Engineer: The target is a DinB family protein from Flavobacteriaceae: MFKSSLETLEQFKKVLSELPKDCYSQSCKILSNASIGQHTRHIIELYLCLIKGYDIADVSYDRRERNLKIEEDLVLALERLTFIQKHLEKPNKAIKVNYELDGEENRLDSNYFREVMYNLEHTIHHQALIKVGIKHFSNQDIPESFGVAPSTIQYRKACAQ

The starting minibinder is: NRRKEELKEALKEGYREYGHDPEIRKFLVSAYRYLEESDDDDEEDLDAIEEALEHFADYYERRYR

A model of the two together, with the target as the first chain:
């Protein structure tokens, strides 16, 4: 259940740790002036929101705690990713997910495993955009699987035979 | 630059098909504008933009198949 999520986060930490100095917080025109750090903060904050809401079985991603230091401090970001990896593996259970749409609160029935998969998909989408930023600012090697869905990787391997 | 113009057309097509998704829309608009404003295109930038566009196209098709 958690293997892909843990491997994706481990790969993410390795890619981030190899960034050139100051690249993490650099504004990128291709990304609407967002930084690699801003995308990374979004990934971390959603995972932390899920982990924090697990015990009470109640998650509101819209009202998640924001910590702007995460987008400016790579060392903090790496520590938060390690924390997520350490606390991600939990038994499945029912979880209410709350969204505010047009001033109305909606409570949706979900479960922990579904929300873990949602966070993995969300992470991969941001990584696809982060890869744009990395290639814009650096020549570092990026694994082919970075920012690519596991099912897409399996398809590519089957076609490369 | 022929590749640059082809990529700009692909971004327009992506906007027409996926522009209802706010995250995809922001990327498509900013990438298009970047290519409009740039005289000297880094092949790495073109590769990266194209790859991201393919990611979102694949995601959208798999989700609705």
């Amino acid at each position: 259940m958690f293997k892909s999520s843990l491997e994706t986060l481990e790969q993410f930490k390795k890619v981030l740790s190899e960034l050139p100095k100051d690249c993490y917080s650099q504004s990128c025109k291709i990304l609407s002036n967002a930084s690699i750090g801003q995308h990374t903060r979004h990934i971390i904050e959603l995972y932390l929101c899920l982990i924090k809401g697990y015990d009470i079985a109640d998650v509101s991603y819209d009202r998640r705690e924001r910590n702007l230091k995460i987008e400016e401090d790579l060392v903090l970001a790496l520590e938060r990713l390690t924390f997520i990896q350490k606390h991600l593996e939990k038994p499945n259970k029912a979880i209410k997910v709350n969204y505010e749409l047009d001033g109305e609160e909606n409570r949706l029935d979900s479960n922990y495993f579904r929300e873990v998969m949602y966070n993995l998909e969300h992470t991969i989408h941001h990584q696809a955009l982060i890869k744009v930023g990395i290639k814009h600012f650096s020549n570092q090697d990026i694994p082919e699987s970075f920012g690519v869905a596991p099912s897409t990787i399996q398809y590519r391997k089957a076609c490369a035979q | 630059n022929r590749r640059k113009e082809e990529l700009k057309e692909a971004l327009k097509e992506g906007y027409r098909e996926y522009g209802h998704d706010p995250e995809i829309r922001k990327f498509l608009v900013s990438a298009y504008r970047y290519l409009e404003e740039s005289d000297d295109d880094d092949e790495e930038d073109l590769d990266a933009i194209e790859e991201a566009l393919e990611h979102f196209a694949d995601y959208y098709e798999r989700r609705y198949r």

Analyst: Every structure here, and every gain, loss or lack of change in binding, is computed rather than measured.

Engineer: True or false: relative to the starting binder, Glu51Asp with Phe56Leu would favor binding.

Analyst: False; the pair is predicted to disfavor it. On the binder's third helix, Glu51 forms a salt bridge with target Lys131, and Phe56 rests against target His125 and Leu129. The variant has no reliable placement on the target. Both new side chains are smaller and may fall short of their partners, but their effects cannot be separated. The starting design remains the incumbent.

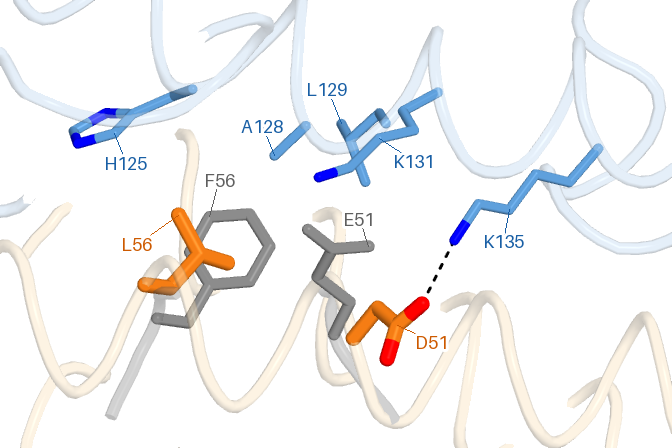
Glu51Asp and Phe56Leu, with old side chains in gray, new ones in orange, and target His125, Leu129 and Lys131 among the residues in blue. Here and below, any dashes link polar atoms that lie close in one sampled model; the text goes by what most predictions agree on, which may be fewer bonds.

Engineer: Would Ala52Glu with Tyr59Asp disrupt binding?

Analyst: Yes, predicted binding is severely disrupted. Binder Ala52 grazes target Ala128 and Val132, while binder Tyr59 leans on target His125. No dependable complex emerges, perhaps because glutamate brings bulk and charge into a tight nonpolar spot while aspartate removes an aromatic contact.

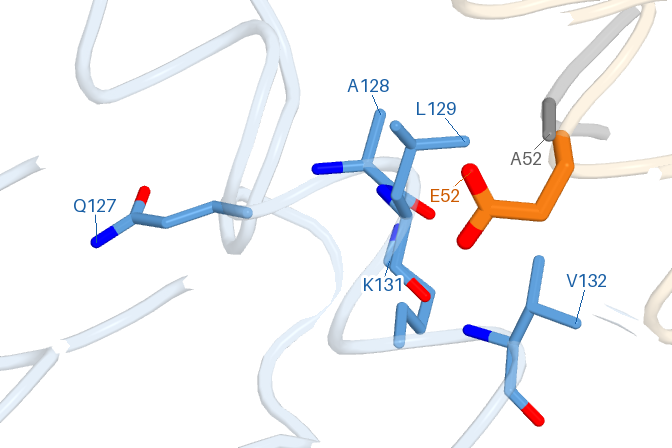
Ala52Glu, overlaid on the earlier design's pose, with target Ala128, Leu129 and Val132.

Engineer: If we swap in Glu23Met, does the binder hold onto the target any differently?

Analyst: Yes, it is predicted to hold on better. Glu23, on the binder's second helix, has no lasting target contact, whereas methionine settles against target His126 and Leu129. A flexible, nonpolar side chain probably suits that ring and leucine better than a carboxylate does. This variant becomes the incumbent.

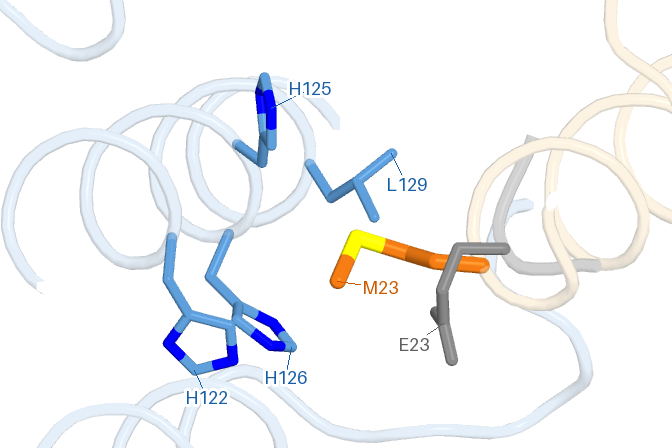
Glu23Met with target His122, His125, His126 and Leu129.

Engineer: Is Phe56Leu with Tyr59Trp harmful or helpful?

Analyst: Very harmful, according to the prediction. Both original binder rings touch target His125, and Phe56 also covers target Leu129. The variant cannot be placed with confidence. Leucine may fill the phenylalanine's space poorly, though this trial does not isolate it.

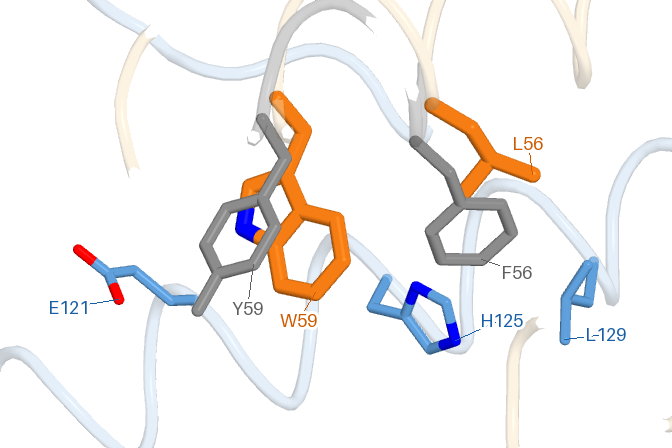
Phe56Leu and Tyr59Trp with target Glu121, His125 and Leu129.

Engineer: Can you tell me whether Lys26Glu with Ile49Thr makes this a weaker binder?

Analyst: Yes, a far weaker one is expected. Binder Lys26 lies against target Ser32 and makes a backbone hydrogen bond to it, while binder Ile49 meets target Ile30. One substitution reverses a charge and the other trims nonpolar surface, but without a trustworthy bound structure the cause is unclear.

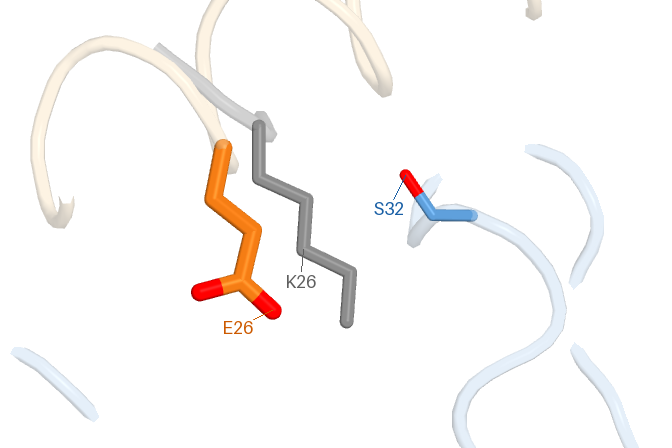
Lys26Glu, overlaid on the earlier design's pose, with target Ser32.

Engineer: True or false: relative to the incumbent, Asp45Leu, Ile49Thr and Tyr59Trp together would favor binding.

Analyst: True, by prediction, and all three join the incumbent. Binder Leu45 gives up aspartate's hydrogen bond to target His136, but still packs against target Ile30 and His136 and adds Lys135. Binder Thr49 only brushes target Ile30 and Val132. Binder Trp59 keeps the contact with target His125, extends to target Glu121 and hydrogen-bonds to both.

Elsewhere, binder Glu44 gains a salt bridge to target Lys135, and binder Ala48 and Ala52 gain packing with target Lys131 and Ala128, respectively. Binder Glu51 loses its packing with target Lys131 and a bridge to Lys135. Broader coverage by leucine and tryptophan plausibly outweighs the losses, although the credit belongs to the set.

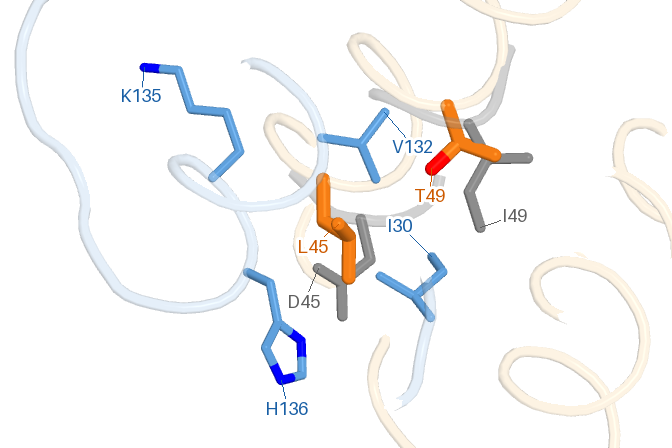
Asp45Leu and Ile49Thr with target Ile30, Val132, Lys135 and His136.

Engineer: Would Met23Glu with Trp59Tyr disrupt binding?

Analyst: Yes, modelled binding drops. Both substitutions restore starting residues. Binder position 23 loses touch with target His126, and position 59 keeps only its packing against target His125, without the hydrogen bonds or the reach to target Glu121. That supports the value of methionine and tryptophan jointly.

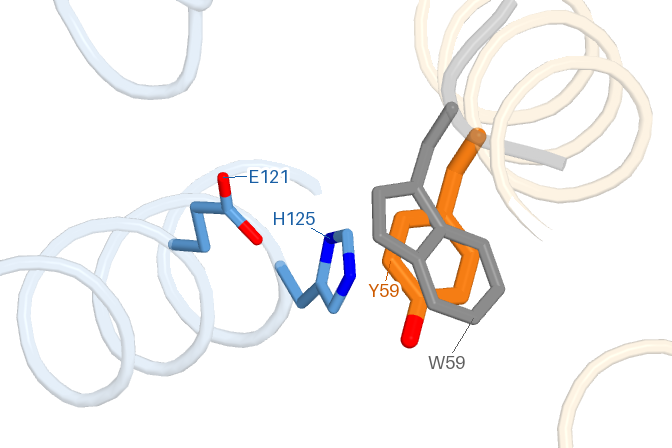
Trp59Tyr with target Glu121 and His125.

Engineer: If we swap in Phe56Thr, does the binder hold on any differently?

Analyst: Yes, it is predicted to lose much of its hold, with no convincing bound arrangement left. This trial isolates binder position 56. A small, polar threonine presumably cannot replace the broad ring lying over target His125 and Leu129, and its branching also suits a helix less well.

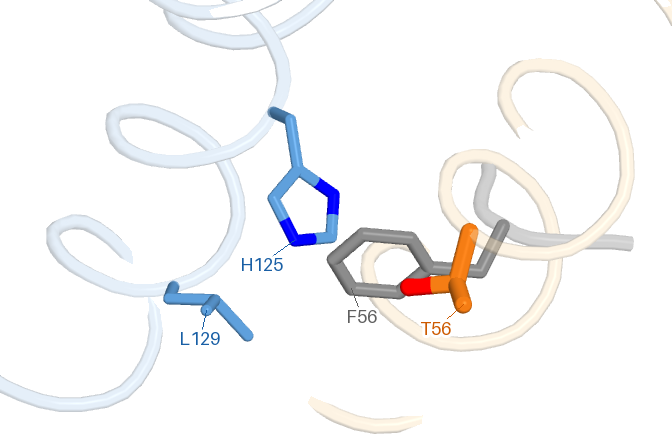
Phe56Thr with target His125 and Leu129.

Engineer: Is Asp39Pro with Asp41Val harmful or helpful?

Analyst: Helpful, the prediction says, so the incumbent takes both. These binder loop positions have no steady contact with the target before or after, although binder Leu45 now also reaches target Val132. Stiffening the loop or thinning its negative charge might help seat the third helix, but the contacts offer no direct explanation.

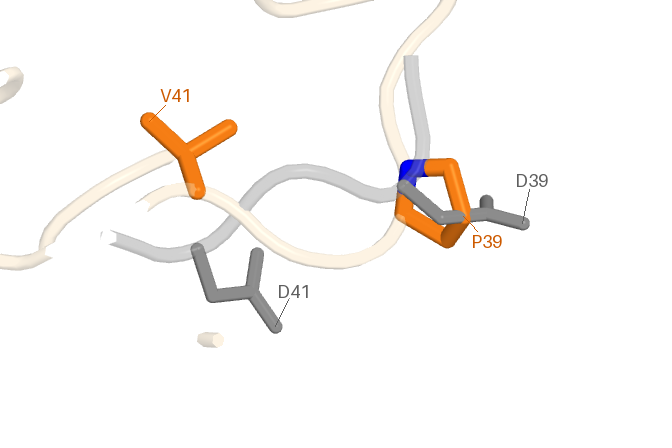
Asp39Pro and Asp41Val, with no target residue near enough to be drawn.

Engineer: I wonder whether Tyr34Gln with Phe56Trp makes this a weaker binder.

Analyst: Yes, much weaker in the prediction. Tyr34, on the binder's second helix, spans target Lys29, Ile30 and His136, and binder Phe56 covers target His125 and Leu129. The variant's placement is uncertain. Glutamine lacks tyrosine's broad face and tryptophan may be too bulky for its site, so either could be responsible.

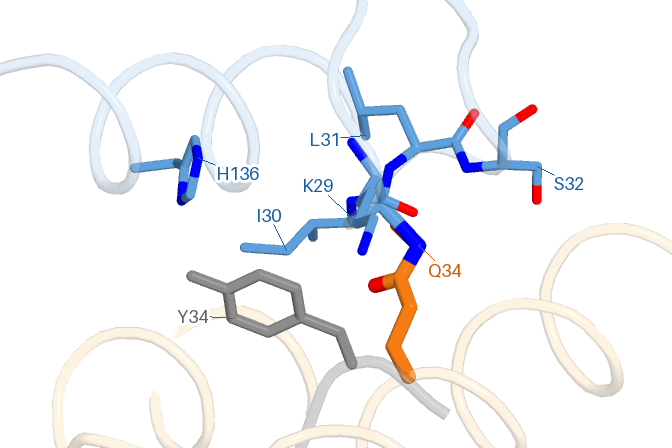
Tyr34Gln with target Lys29, Ile30 and His136.

Engineer: True or false: Phe56Met with Asp58Pro would improve on the incumbent's binding.

Analyst: False; computed binding falls sharply, and no reliable complex is found. Methionine removes the ring next to target His125 and Leu129. Binder Asp58 has no regular target partner, but it lies within the third helix, which proline could distort by breaking the backbone hydrogen bonding.

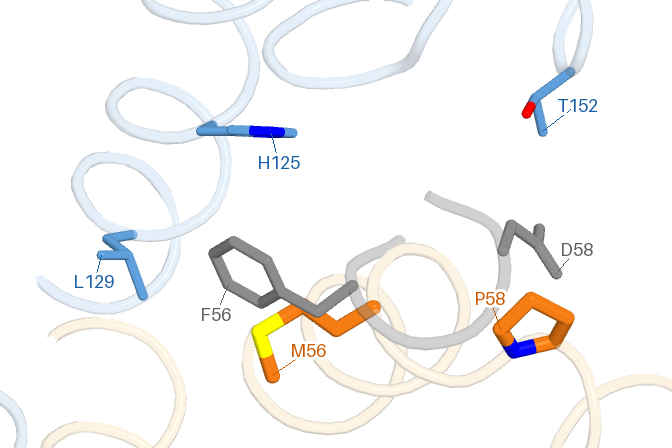
Phe56Met and Asp58Pro, overlaid on the earlier design's pose, with target His125, Leu129 and Thr152.

Engineer: Would Lys26Glu, Arg33Gln and Asp42Ser together disrupt binding?

Analyst: No, predicted binding looks undisturbed, and the incumbent stays. Binder Glu26 still lies against target Ser32, though without the backbone hydrogen bond. Binder position 33 remains unengaged, and loop position 42 trades a glancing contact with target Asn139 for one with Lys135. Lys26Glu and Ile49Thr are thus each tolerated in other company, so their poor joint result seems to depend on context.

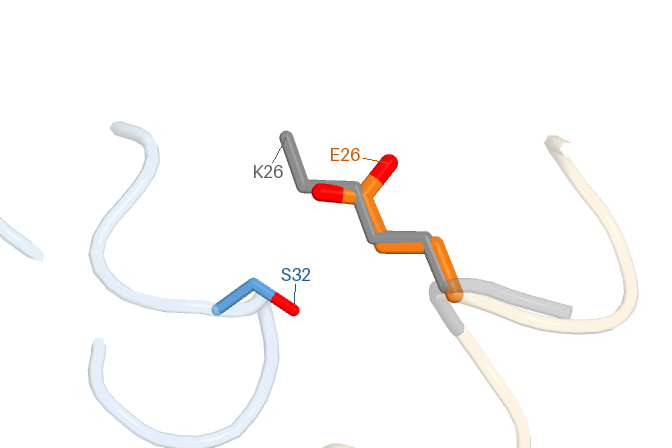
Lys26Glu with target Ser32.

Engineer: If we swap in Glu44Gly, does the binder's hold change?

Analyst: Not really; it is expected to be about the same, so the incumbent keeps Glu44. Glycine loses the salt bridge to target Lys135 and merely skims that residue. The bridge may be worth little, as is common for charge pairs exposed to water.

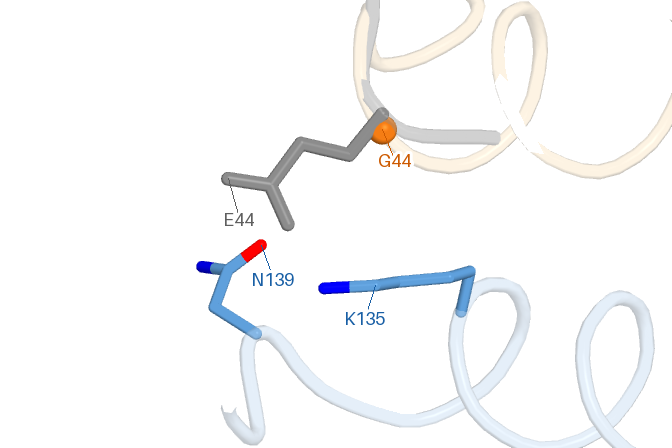
Glu44Gly with target Lys135 and Asn139.

Engineer: Is Asp42Ser alone harmful or helpful?

Analyst: Neither, as modelled, and it is not carried forward. This binder loop residue again shifts its faint contact from target Asn139 to Lys135. Binder Arg62 also gains a hydrogen bond to target Ser151, with no evident benefit.

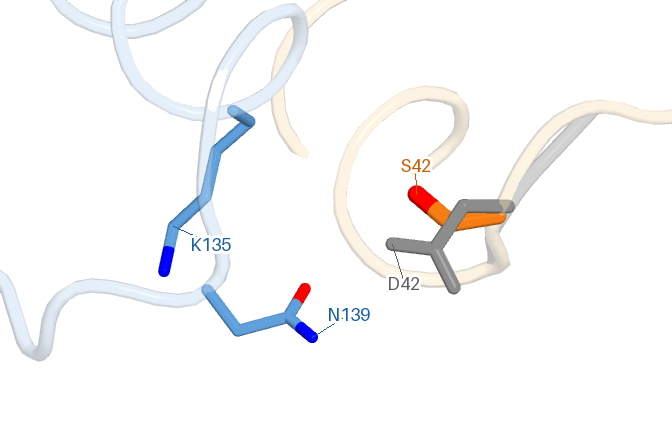
Asp42Ser with target Lys135 and Asn139.

Engineer: Can you tell me whether Phe27Pro, Ala48Tyr and Trp59Leu make this a weaker binder?

Analyst: Yes, predicted binding is far weaker, with no credible bound structure. Proline removes binder Phe27's contact with target Leu129 and may kink the second helix. Tyrosine may crowd the spot where binder Ala48 nestles among target Lys131, Val132 and Lys135. Leucine's side chain cannot make tryptophan's hydrogen bonds with target Glu121 and His125. Any of these could contribute.

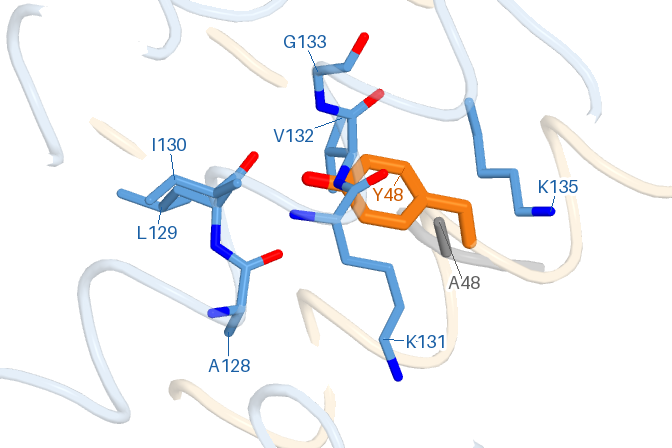
Ala48Tyr, overlaid on the earlier design's pose, with target Lys131, Val132 and Lys135.

Engineer: True or false: relative to the incumbent, Glu37Ile, His55Glu and Phe56Leu would favor binding.

Analyst: False; they are predicted to disfavor it strongly. Isoleucine removes binder Glu37's salt bridge to target Lys29. Binder Glu55 still touches target Ile124, His125 and Ala128, but lacks histidine's hydrogen bond to His125. Binder Leu56 reaches target His125 but no longer Leu129.

The changes spread: binder Met23 leaves target His126 and Leu129, and binder Trp59 loses its hydrogen bond to target Glu121. New contacts from binder Phe27 to target Leu31 and Val132 apparently cannot make up for this loosening.

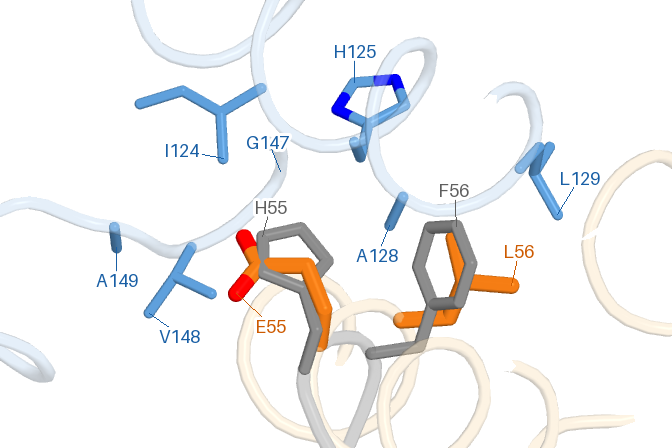
His55Glu and Phe56Leu with target Ile124, His125, Ala128 and Leu129.

Engineer: Would Lys26Gln, Phe27Trp and Glu54Asp disrupt binding?

Analyst: Yes, computed binding is badly disrupted. Binder Gln26 preserves the contacts with target Ser32, and binder position 54 has no steady partner either way. Binder Trp27 keeps target Leu129, adds Leu31 and hydrogen-bonds to the backbone of target Ile30. However, binder Ser30 loses its own bond to that backbone, and binder Met23 slips off target Leu129. The larger ring may displace its neighbors, though aspartate could also weaken the third helix.

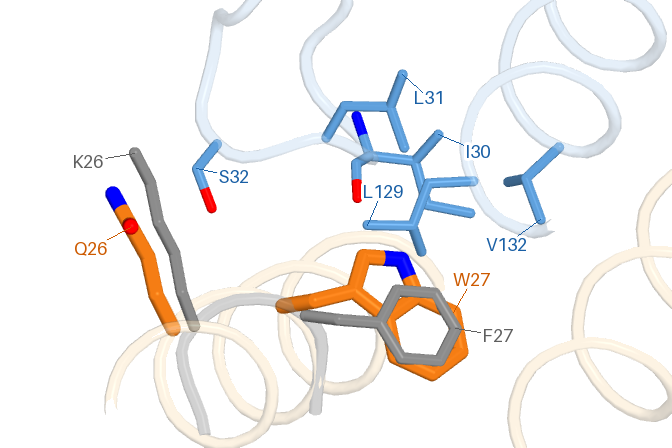
Phe27Trp and Lys26Gln with target Ile30, Leu31, Ser32 and Leu129.

Engineer: Which design is best overall?

Analyst: The incumbent carrying Glu23Met, Asp39Pro, Asp41Val, Asp45Leu, Ile49Thr and Tyr59Trp. It is predicted to bind far better than the start, with a confidently modelled interface. Its sequence is: NRRKEELKEALKEGYREYGHDPMIRKFLVSAYRYLEESPDVDEELLDATEEALEHFADWYERRYR

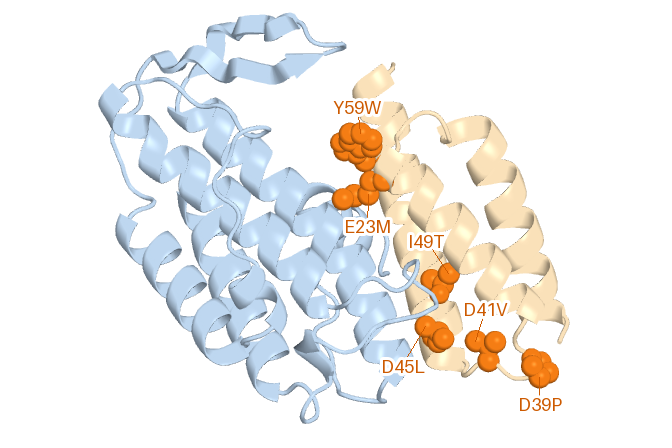
The whole final complex, with the target in pale blue, the binder in pale orange and side chains that differ from the start as orange spheres.

Engineer: What does this target want from a binder?

Analyst: The predictions favor closely fitted nonpolar and aromatic side chains along the target's helical face from Glu121 to His136. Binder Phe56, over target His125 and Leu129, is the clearest preference: every variant replacing it fares worse, though only threonine is tried alone. Around it, the favored binder has flexible, nonpolar Met23, aromatic Phe27, and rings that both pack and hydrogen-bond at His55 and Trp59.

Toward target Val132 and His136, it has nonpolar Leu45, with small alanines at 48 and 52 where the helices come close. Binder Ser30 hydrogen-bonds to the target loop from Lys29 to Ser32, and binder Tyr34 covers it with a ring. Binder Glu37 and Glu51 pair with target lysines, though their individual worth is untested and the bridge from binder Glu44 looks dispensable. Away from the interface, binder Pro39 and Val41 are favored as a pair.

With the caution that these lessons come from combined substitutions, the predictions argue against proline within the binder's helices, bulk at 48, bulk or charge at 52, enlarging Phe27 or Phe56 to tryptophan, and giving up the rings at 34, 55 or 59.